Researcher: What surface does this minibinder cover on its target, an HNH endonuclease?

Target sequence: MSKRRHEVVTRERLMEVLDYNKETGIFTWKKKLSARGAVGKVAGTISYGYNAINIDGVRYFAHRLAWLYVYGEWPKQEIDHIDRNRRNNAISNLRDVSRVVNALNVGPRNSNAGIKGVTFCQARNQWQAQINVSGKNITLGRFNTIDEAAIAYKAANMVADHLLSR

Starting binder: QLFEDFEELSKKYGKILKEKLKTKSPKEVEEEFKEAIKKAVKEMLKENKDLSKAGKKVLKRFAKNFNKGIKKYLKEYKQ

A model of the two together, with the target as the first chain:
């Protein structure tokens, strides 16, 4: 929690000093910020199993910098590494469930053709999550918030894990 | 993203149901789902002790909805 209070670097400054490769998750220096740094070198050191980067005297987790770089805002929640590899910071491997709230609130996403498994019920002012199996829908729940959707998703993954382990 | 995750989940459950129904009756598969759902909810509550009242309600509705949906799916699967 206190790390979020210290997340002060702007996206503009971040992009000024570092280049980020979305596919590899690797940051490289665009500017020399210390006597030991060099332009083009891979940025970061391992801290508590995560890659961390010092920018202007402040130490940041690389996965949180990646989110800021790509989306223009700090993550609202913890970042989850989908493959459970704390060093894999490719944007496709990072998940902040609160980002889904913004996507759900943007206009014409009420169509099943546009968003599979989640629909908005205007009568209830709620999102409904479902899975489709052989053309039949199975409802998983209704949501007011992204945290609620994440709970249903995590539960559904645990169910699948239990079923596959047998 | 979360939307892609639900689509992938649909594909995963399609495979699970197809494979289990090759060797087991719909009734047997329904009972396996019931047990798996019960275990998953128990683990979610255990691992997330700080879950809000709303979060716990989501888990209860999830279990009810999923059990009902699987039962309906398997009832219609016949033959």
């Amino acid at each position: 929690m206190s790390k979020r209070r210290h997340e002060v670097v702007t996206r503009e400054r971040l992009m000024e000093v570092l280049d980020y490769n979305k596919e590899t998750g690797i940051f490289t220096w665009k500017k020399k910020l210390s006597a030991r740094g060099a332009v083009g070198k891979v940025a970061g050191t391992i801290s508590y199993g995560y890659n961390a980067i010092n920018i202007d005297g402040v130490r940041y987790f690389a996965h949180r910098l990646a989110w800021l770089y790509v989306y223009g805002e700090w993550p609202k929640q913890e970042i989850d590494h989908i493959d459970r590899n704390r060093r894999n910071n490719a944007i496709s491997n990072l998940r902040d469930v609160s980002r889904v709230v913004n996507a759900l609130n943007v206009g014409p996403r009420n169509s099943n053709a546009g968003i599979k498994g989640v629909t908005f019920c205007q009568a209830r002012n709620q999102w409904q999550a479902q899975i489709n199996v052989s053309g039949k829908n199975i409802t998983l729940g209704r949501f007011n918030t992204i945290d609620e959707a994440a709970i249903a998703y995590k539960a559904a993954n645990m169910v699948a894990d239990h079923l596959l382990s047998r | 993203q979360l939307f892609e995750d639900f689509e992938e989940l649909s594909k995963k459950y399609g495979k699970i149901l197809k494979e289990k129904l090759k060797t087991k009756s719909p009734k047997e598969v329904e009972e396996e789902f019931k047990e798996a759902i019960k275990k998953a909810v128990k683990e979610m509550l255990k691992e997330n002790k700080d879950l809000s009242k709303a979060g716990k309600k989501v888990l209860k509705r999830f279990a009810k909805n999923f059990n009902k949906g699987i039962k309906k799916y398997l009832k219609e699967y016949k033959q």

Modeller: Its three helices cover a largely hydrophobic face formed by a target helix and neighbouring strands. Nothing here is measured in a lab; structures and outcomes alike are computed. Residues we discuss numbered 100 or above belong to the target, and the rest to the binder. Each mutant is compared with the working design, the best so far.

Researcher: V58L with Y73P: keep or toss, binding-wise?

Modeller: Either; predicted binding is about the same, so the starting design stays. In helix 3, Leu58 retains valine's contacts with target Glu148 and Ile151 and adds Phe143 and Ala152. Pro73, like the tyrosine, meets Val133 and Lys136. The extra contacts bring the pair no net benefit.

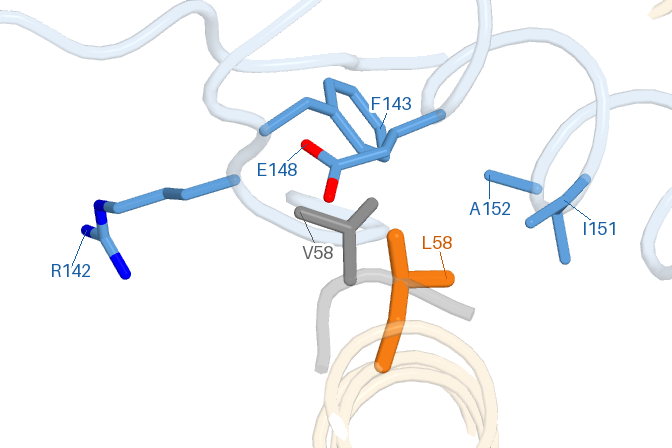
V58L near target Phe143, Glu148 and Ile151, with the old side chain gray, the new one orange and target residues blue. In every panel, a dashed line is a polar contact in that particular model; a bond that most other predictions lack is treated as absent in the text.

Researcher: Is M44F harmful or helpful to the complex?

Modeller: Neither; it is predicted to be roughly neutral. Both side chains reach from helix 2 to target Ile151, Lys154, Ala155 and Met158, so one hydrophobic group apparently stands in for the other.

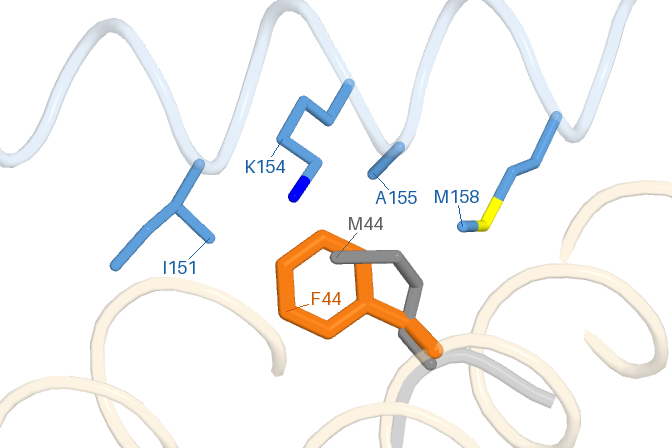
M44F beside target Ile151, Lys154, Ala155 and Met158.

Researcher: True or false: F3I changes binding very little.

Modeller: True, as modelled. Phe3, in the binder's opening loop, touches target Val100, Leu104, Ile115 and Val118, while the smaller isoleucine reaches only Leu104. Much of that packing seems dispensable.

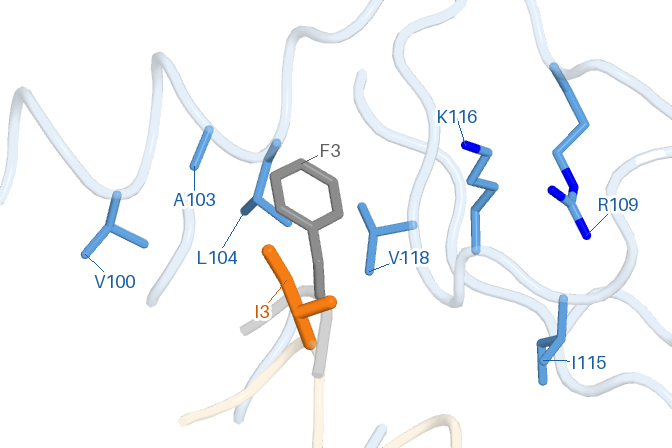
F3I with target Val100, Leu104, Ile115 and Val118.

Researcher: If the working design acquires E32D, which way would binding move?

Modeller: Probably nowhere; the prediction stays flat. Either acidic side chain on helix 2 only grazes target Leu163 and Arg166, so shortening it presumably sacrifices little.

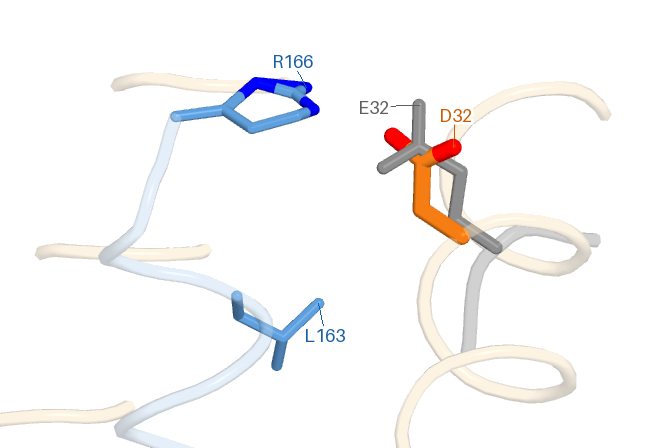
E32D near target Leu163 and Arg166.

Researcher: Keep or toss F3N with D5G?

Modeller: Either; computed binding holds, and neither is adopted. Polar Asn3 gives up phenylalanine's hydrophobic contacts, and Gly5 merely brushes target Tyr153, where aspartate rests. This again suggests that these loop contacts contribute little.

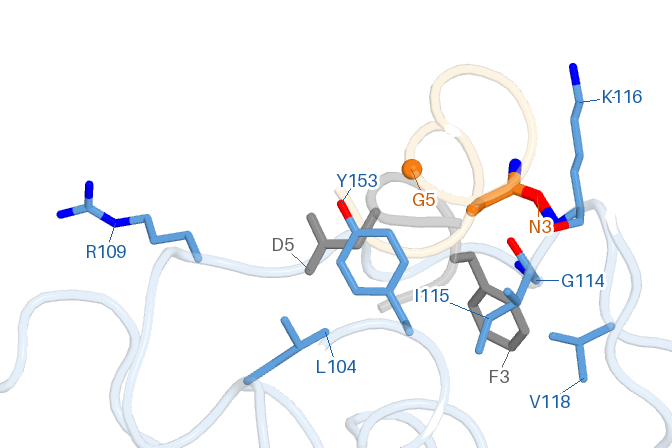
F3N and D5G with target Leu104, Ile115, Val118 and Tyr153.

Researcher: Does K20F harm or help?

Modeller: It helps predicted binding and enters the working design. Lys20 in helix 1 touches target Leu163 and hydrogen-bonds to its backbone. Phenylalanine loses the bond but keeps the contact, and its nonpolar ring plausibly suits leucine better. Contacts also rearrange around binder Phe6, so the cause may not be wholly local.

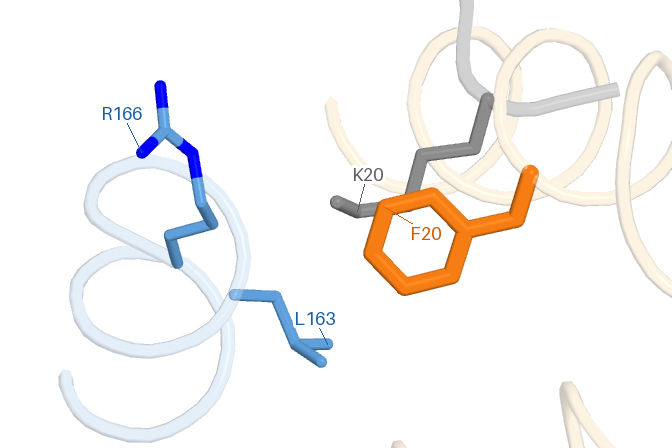
K20F beside target Leu163 and Arg166.

Researcher: True or false: L17K makes little difference to this new working design.

Modeller: True, by prediction. Leu17 skims target Val133, whereas lysine lies against both Val133 and Ser134. Its long chain may supply contact while leaving the charge exposed.

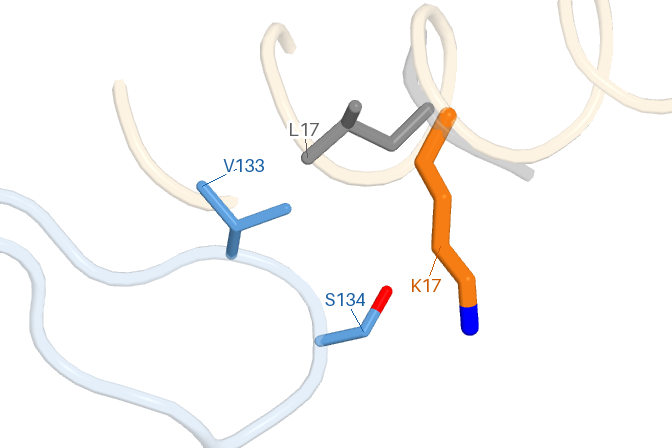
L17K near target Val133 and Ser134.

Researcher: Suppose we add E4M and V58A. Where would binding go?

Modeller: Upward, the prediction says, and both are carried forward. Position 4 has no stable target contact before or after. The smaller Ala58 keeps target Phe143 and Glu148 but loses Ile151. Alanine favors helices more than valine does, which might help, but the contacts don't explain the gain, and neither substitution can take sole credit.

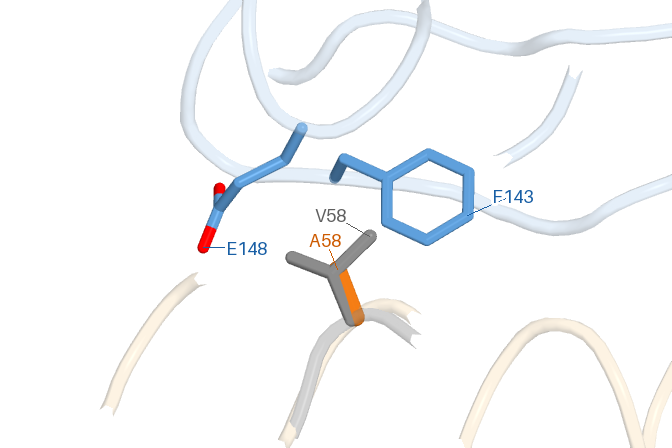
V58A beside target Phe143 and Glu148.

Researcher: E43Q with F62R: keep or toss?

Modeller: Toss; predicted binding is far worse. In the working design, Glu43 touches target Met158 and hydrogen-bonds to His162, while Phe62 nestles among Leu140, Ala152, Ala155, Ala156 and Val159. The mutant cannot be placed reliably, so its contacts are unknown. Burying arginine's charge in that nonpolar patch is a likely problem, though E43Q may contribute.

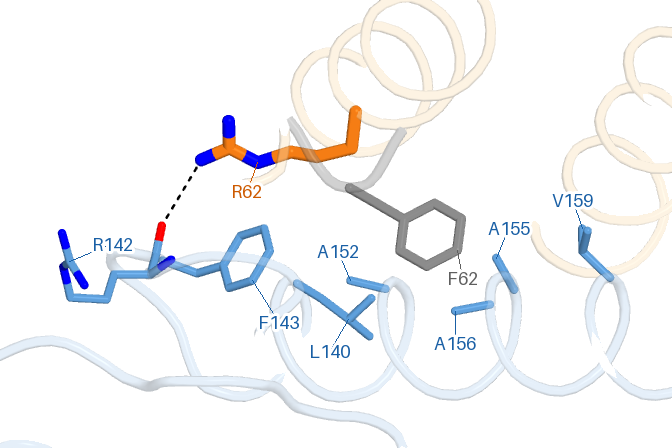
F62R with target Leu140, Ala152, Ala155, Ala156 and Val159.

Researcher: Are A58L and F62V together harmful or helpful?

Modeller: Harmful, as modelled. Leu58 keeps target Glu148 but loses Phe143, and Val62 reaches only Phe143 and Ala152. The binder shifts, and its Tyr13 loses a backbone hydrogen bond to target Ala160. Valine may be too small to replace the ring, although its effect isn't isolated.

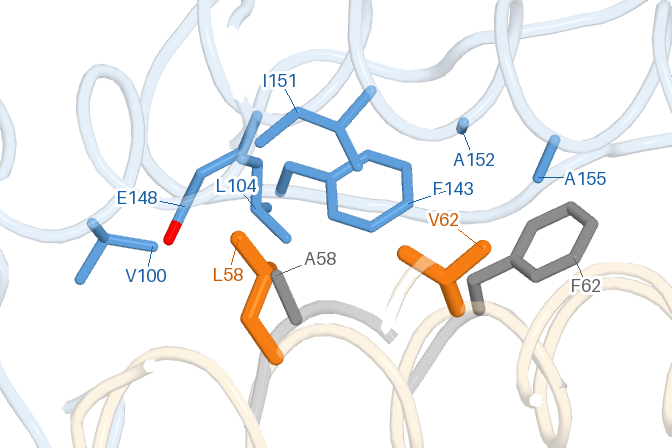
F62V and A58L near target Phe143, Glu148 and Ala152.

Researcher: True or false: F33P with N65S leaves binding much as it is.

Modeller: False; predicted binding deteriorates sharply. Phe33 normally meets target Leu163, and Asn65 meets Gly141, but the mutant has no dependable bound arrangement. Proline removes the aromatic ring and may disrupt helix 2; a role for serine can't be excluded.

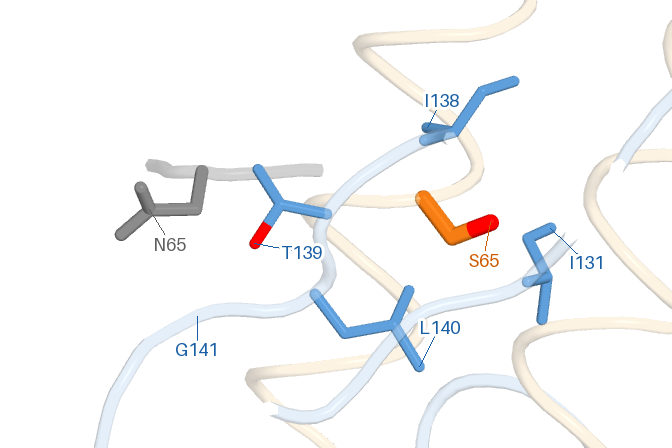
N65S, overlaid on the working design's pose, near target Thr139, Leu140 and Gly141.

Researcher: With L9I and F62P, which direction would binding take?

Modeller: Steeply downward, in the prediction. Ile9 keeps leucine's contacts with target Ile131, Tyr153 and Asn157, losing Ala156. Pro62 touches only Phe143 and Ala152, abandoning most of the ring's patch, and may distort helix 3. Losing Phe62 is again the likelier cause, though again it has a companion substitution.

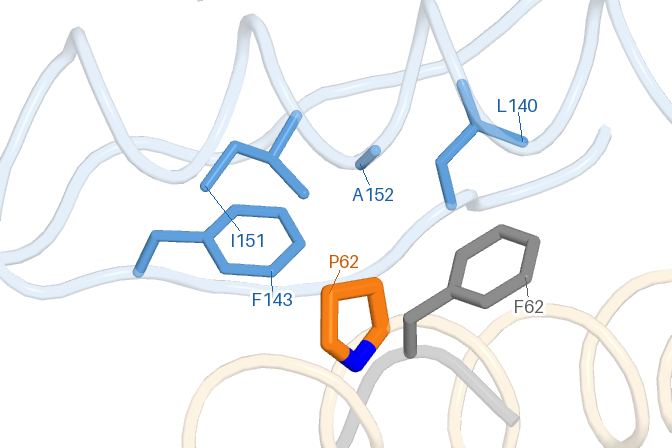
F62P with target Leu140, Phe143 and Ala152.

Researcher: Y13H plus E76K: keep or toss?

Modeller: Either; expected binding is similar, so the working design stands. His13 preserves tyrosine's contacts with target Ile131, Val159 and Ala160 and its hydrogen bond to the Ala156 backbone, but not that to Ala160. Lys76 loses glutamate's salt bridge to Lys136, which appears expendable here.

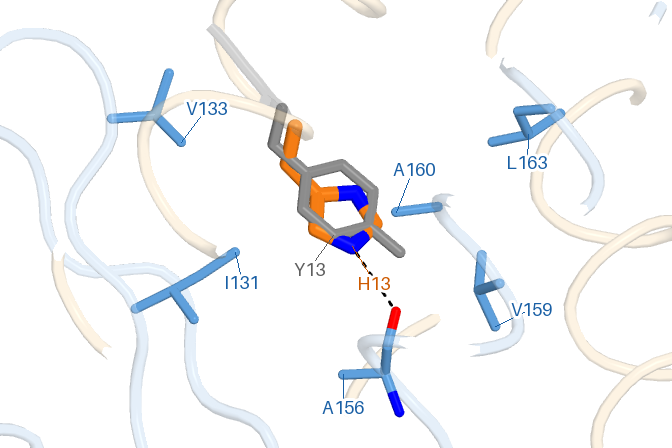
Y13H among target Ile131, Ala156, Val159 and Ala160.

Researcher: Would I37P harm or help the complex?

Modeller: Harm it; computed binding falls. Ile37 rests against target Val159, which proline scarcely reaches. Proline also lacks the backbone hydrogen that helical bonding needs, so both packing and helix 2 probably suffer.

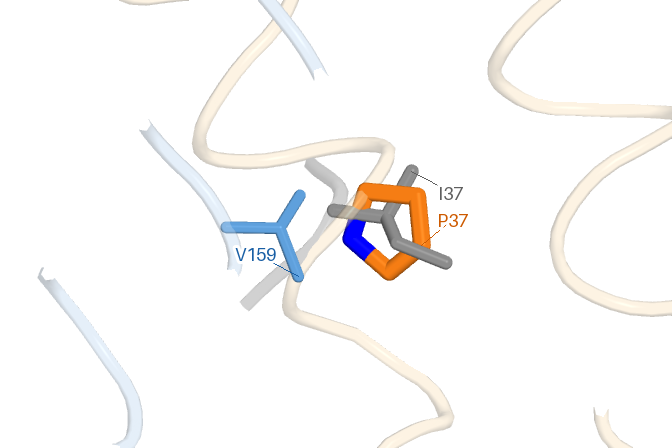
I37P beside target Val159.

Researcher: True or false: M4N with E7Y hardly alters binding.

Modeller: True, as predicted. Asn4 reaches target Tyr153, where methionine has no lasting partner. Tyr7 trades glutamate's salt bridge with Lys116 for contact with Pro108. These changes may be minor or may cancel.

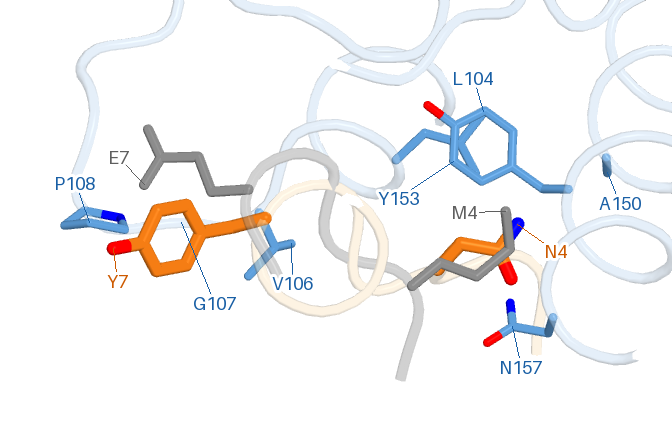
M4N and E7Y with target Pro108 and Tyr153.

Researcher: If the working design takes N65L and E76W, where does binding head?

Modeller: Probably nowhere; it is modelled as level. Leu65 meets target Gly141 just as asparagine does. Trp76 replaces the Lys136 salt bridge with packing against Ser134 and Lys136. More hydrophobic surface here brings no evident reward.

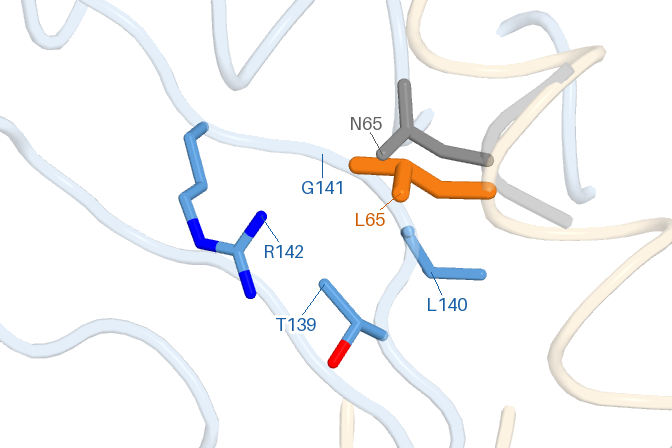
N65L near target Thr139, Leu140, Gly141 and Arg142.

Researcher: Keep or toss F6Q with E47R?

Modeller: Either; predicted binding barely moves, and neither is retained. Phe6 spans target Lys116, Gly117 and Gln130 through Asn132. Glutamine touches Gly117 and Tyr153 and hydrogen-bonds to the Gln130 backbone, while Arg47 engages Met158 more fully than glutamate. These gains may offset the lost ring and binder Glu43's lost bond to His162.

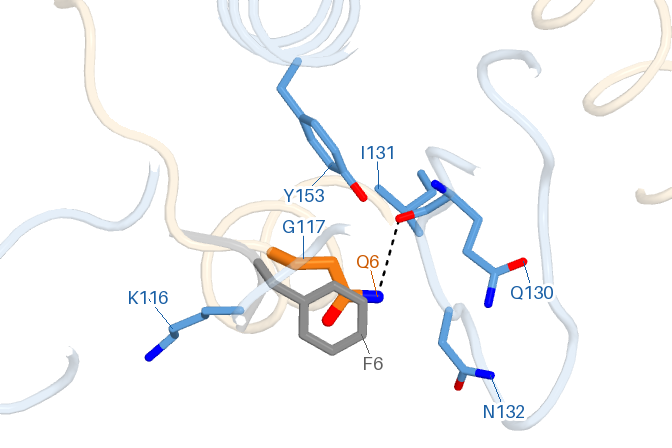
F6Q with target Gly117, Gln130 and Tyr153.

Researcher: Is M44K with I70L harmful or helpful?

Modeller: Neither, by prediction. Lys44 keeps target Lys154 and Met158 but loses Ala155, its hydrocarbon stem perhaps mimicking methionine. Leu70 settles against Ile138, which isoleucine only brushes.

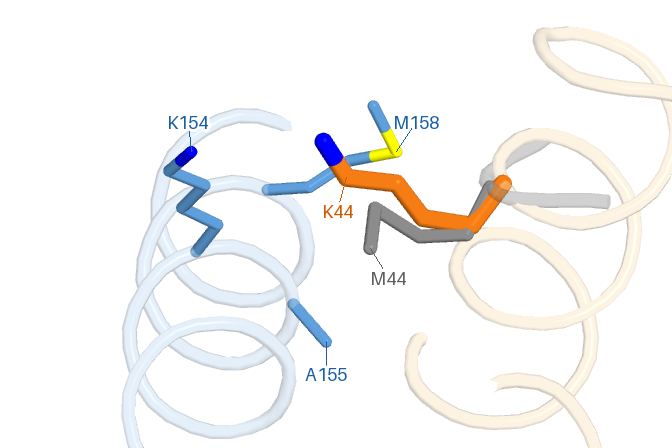
M44K beside target Lys154, Ala155 and Met158.

Researcher: Which design comes out best overall?

Modeller: The one carrying K20F, E4M and V58A. It is predicted to bind better than the start, with a confidently modelled interface.

Its sequence: QLFMDFEELSKKYGKILKEFLKTKSPKEVEEEFKEAIKKAVKEMLKENKDLSKAGKKALKRFAKNFNKGIKKYLKEYKQ

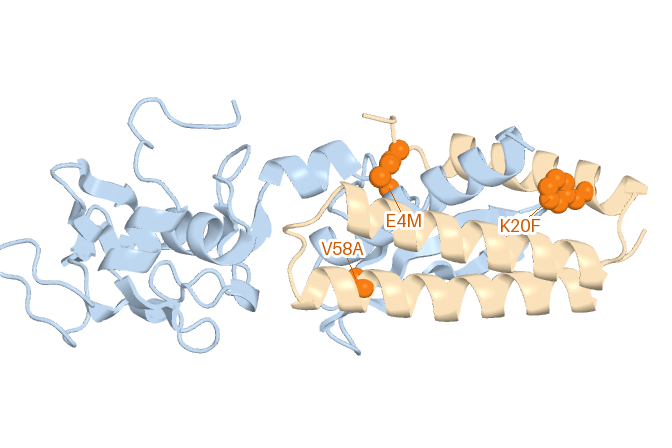
The final complex, with the target pale blue, the binder pale orange, and the E4M, K20F and V58A side chains as orange spheres.

Researcher: So what does this target want from a binder?

Modeller: The predictions favor intact helices presenting nonpolar side chains to the target's helix and strands. They favor a large hydrophobic ring at binder position 62, facing Leu140 and the patch from Ala152 to Val159, though every replacement there comes paired with another substitution. Ile37 covers Val159, while Phe20 and Phe33 cover Leu163; only Phe20 has a gain attributable to it alone. Small Ala58 is favored in combination with Met4.

Leu9 and Tyr13 bridge target Ile131 and the helix, with hydrogen-bonding histidine also tolerated at 13. Ile16 and Phe66 add hydrophobic contacts but are untested. The opening loop, position 44 and the salt bridges from 7 and 76 look permissive. The predictions argue against a charged or small residue at 62, and against proline at 33, 37 or 62, although a mutant with proline at 73 is tolerated.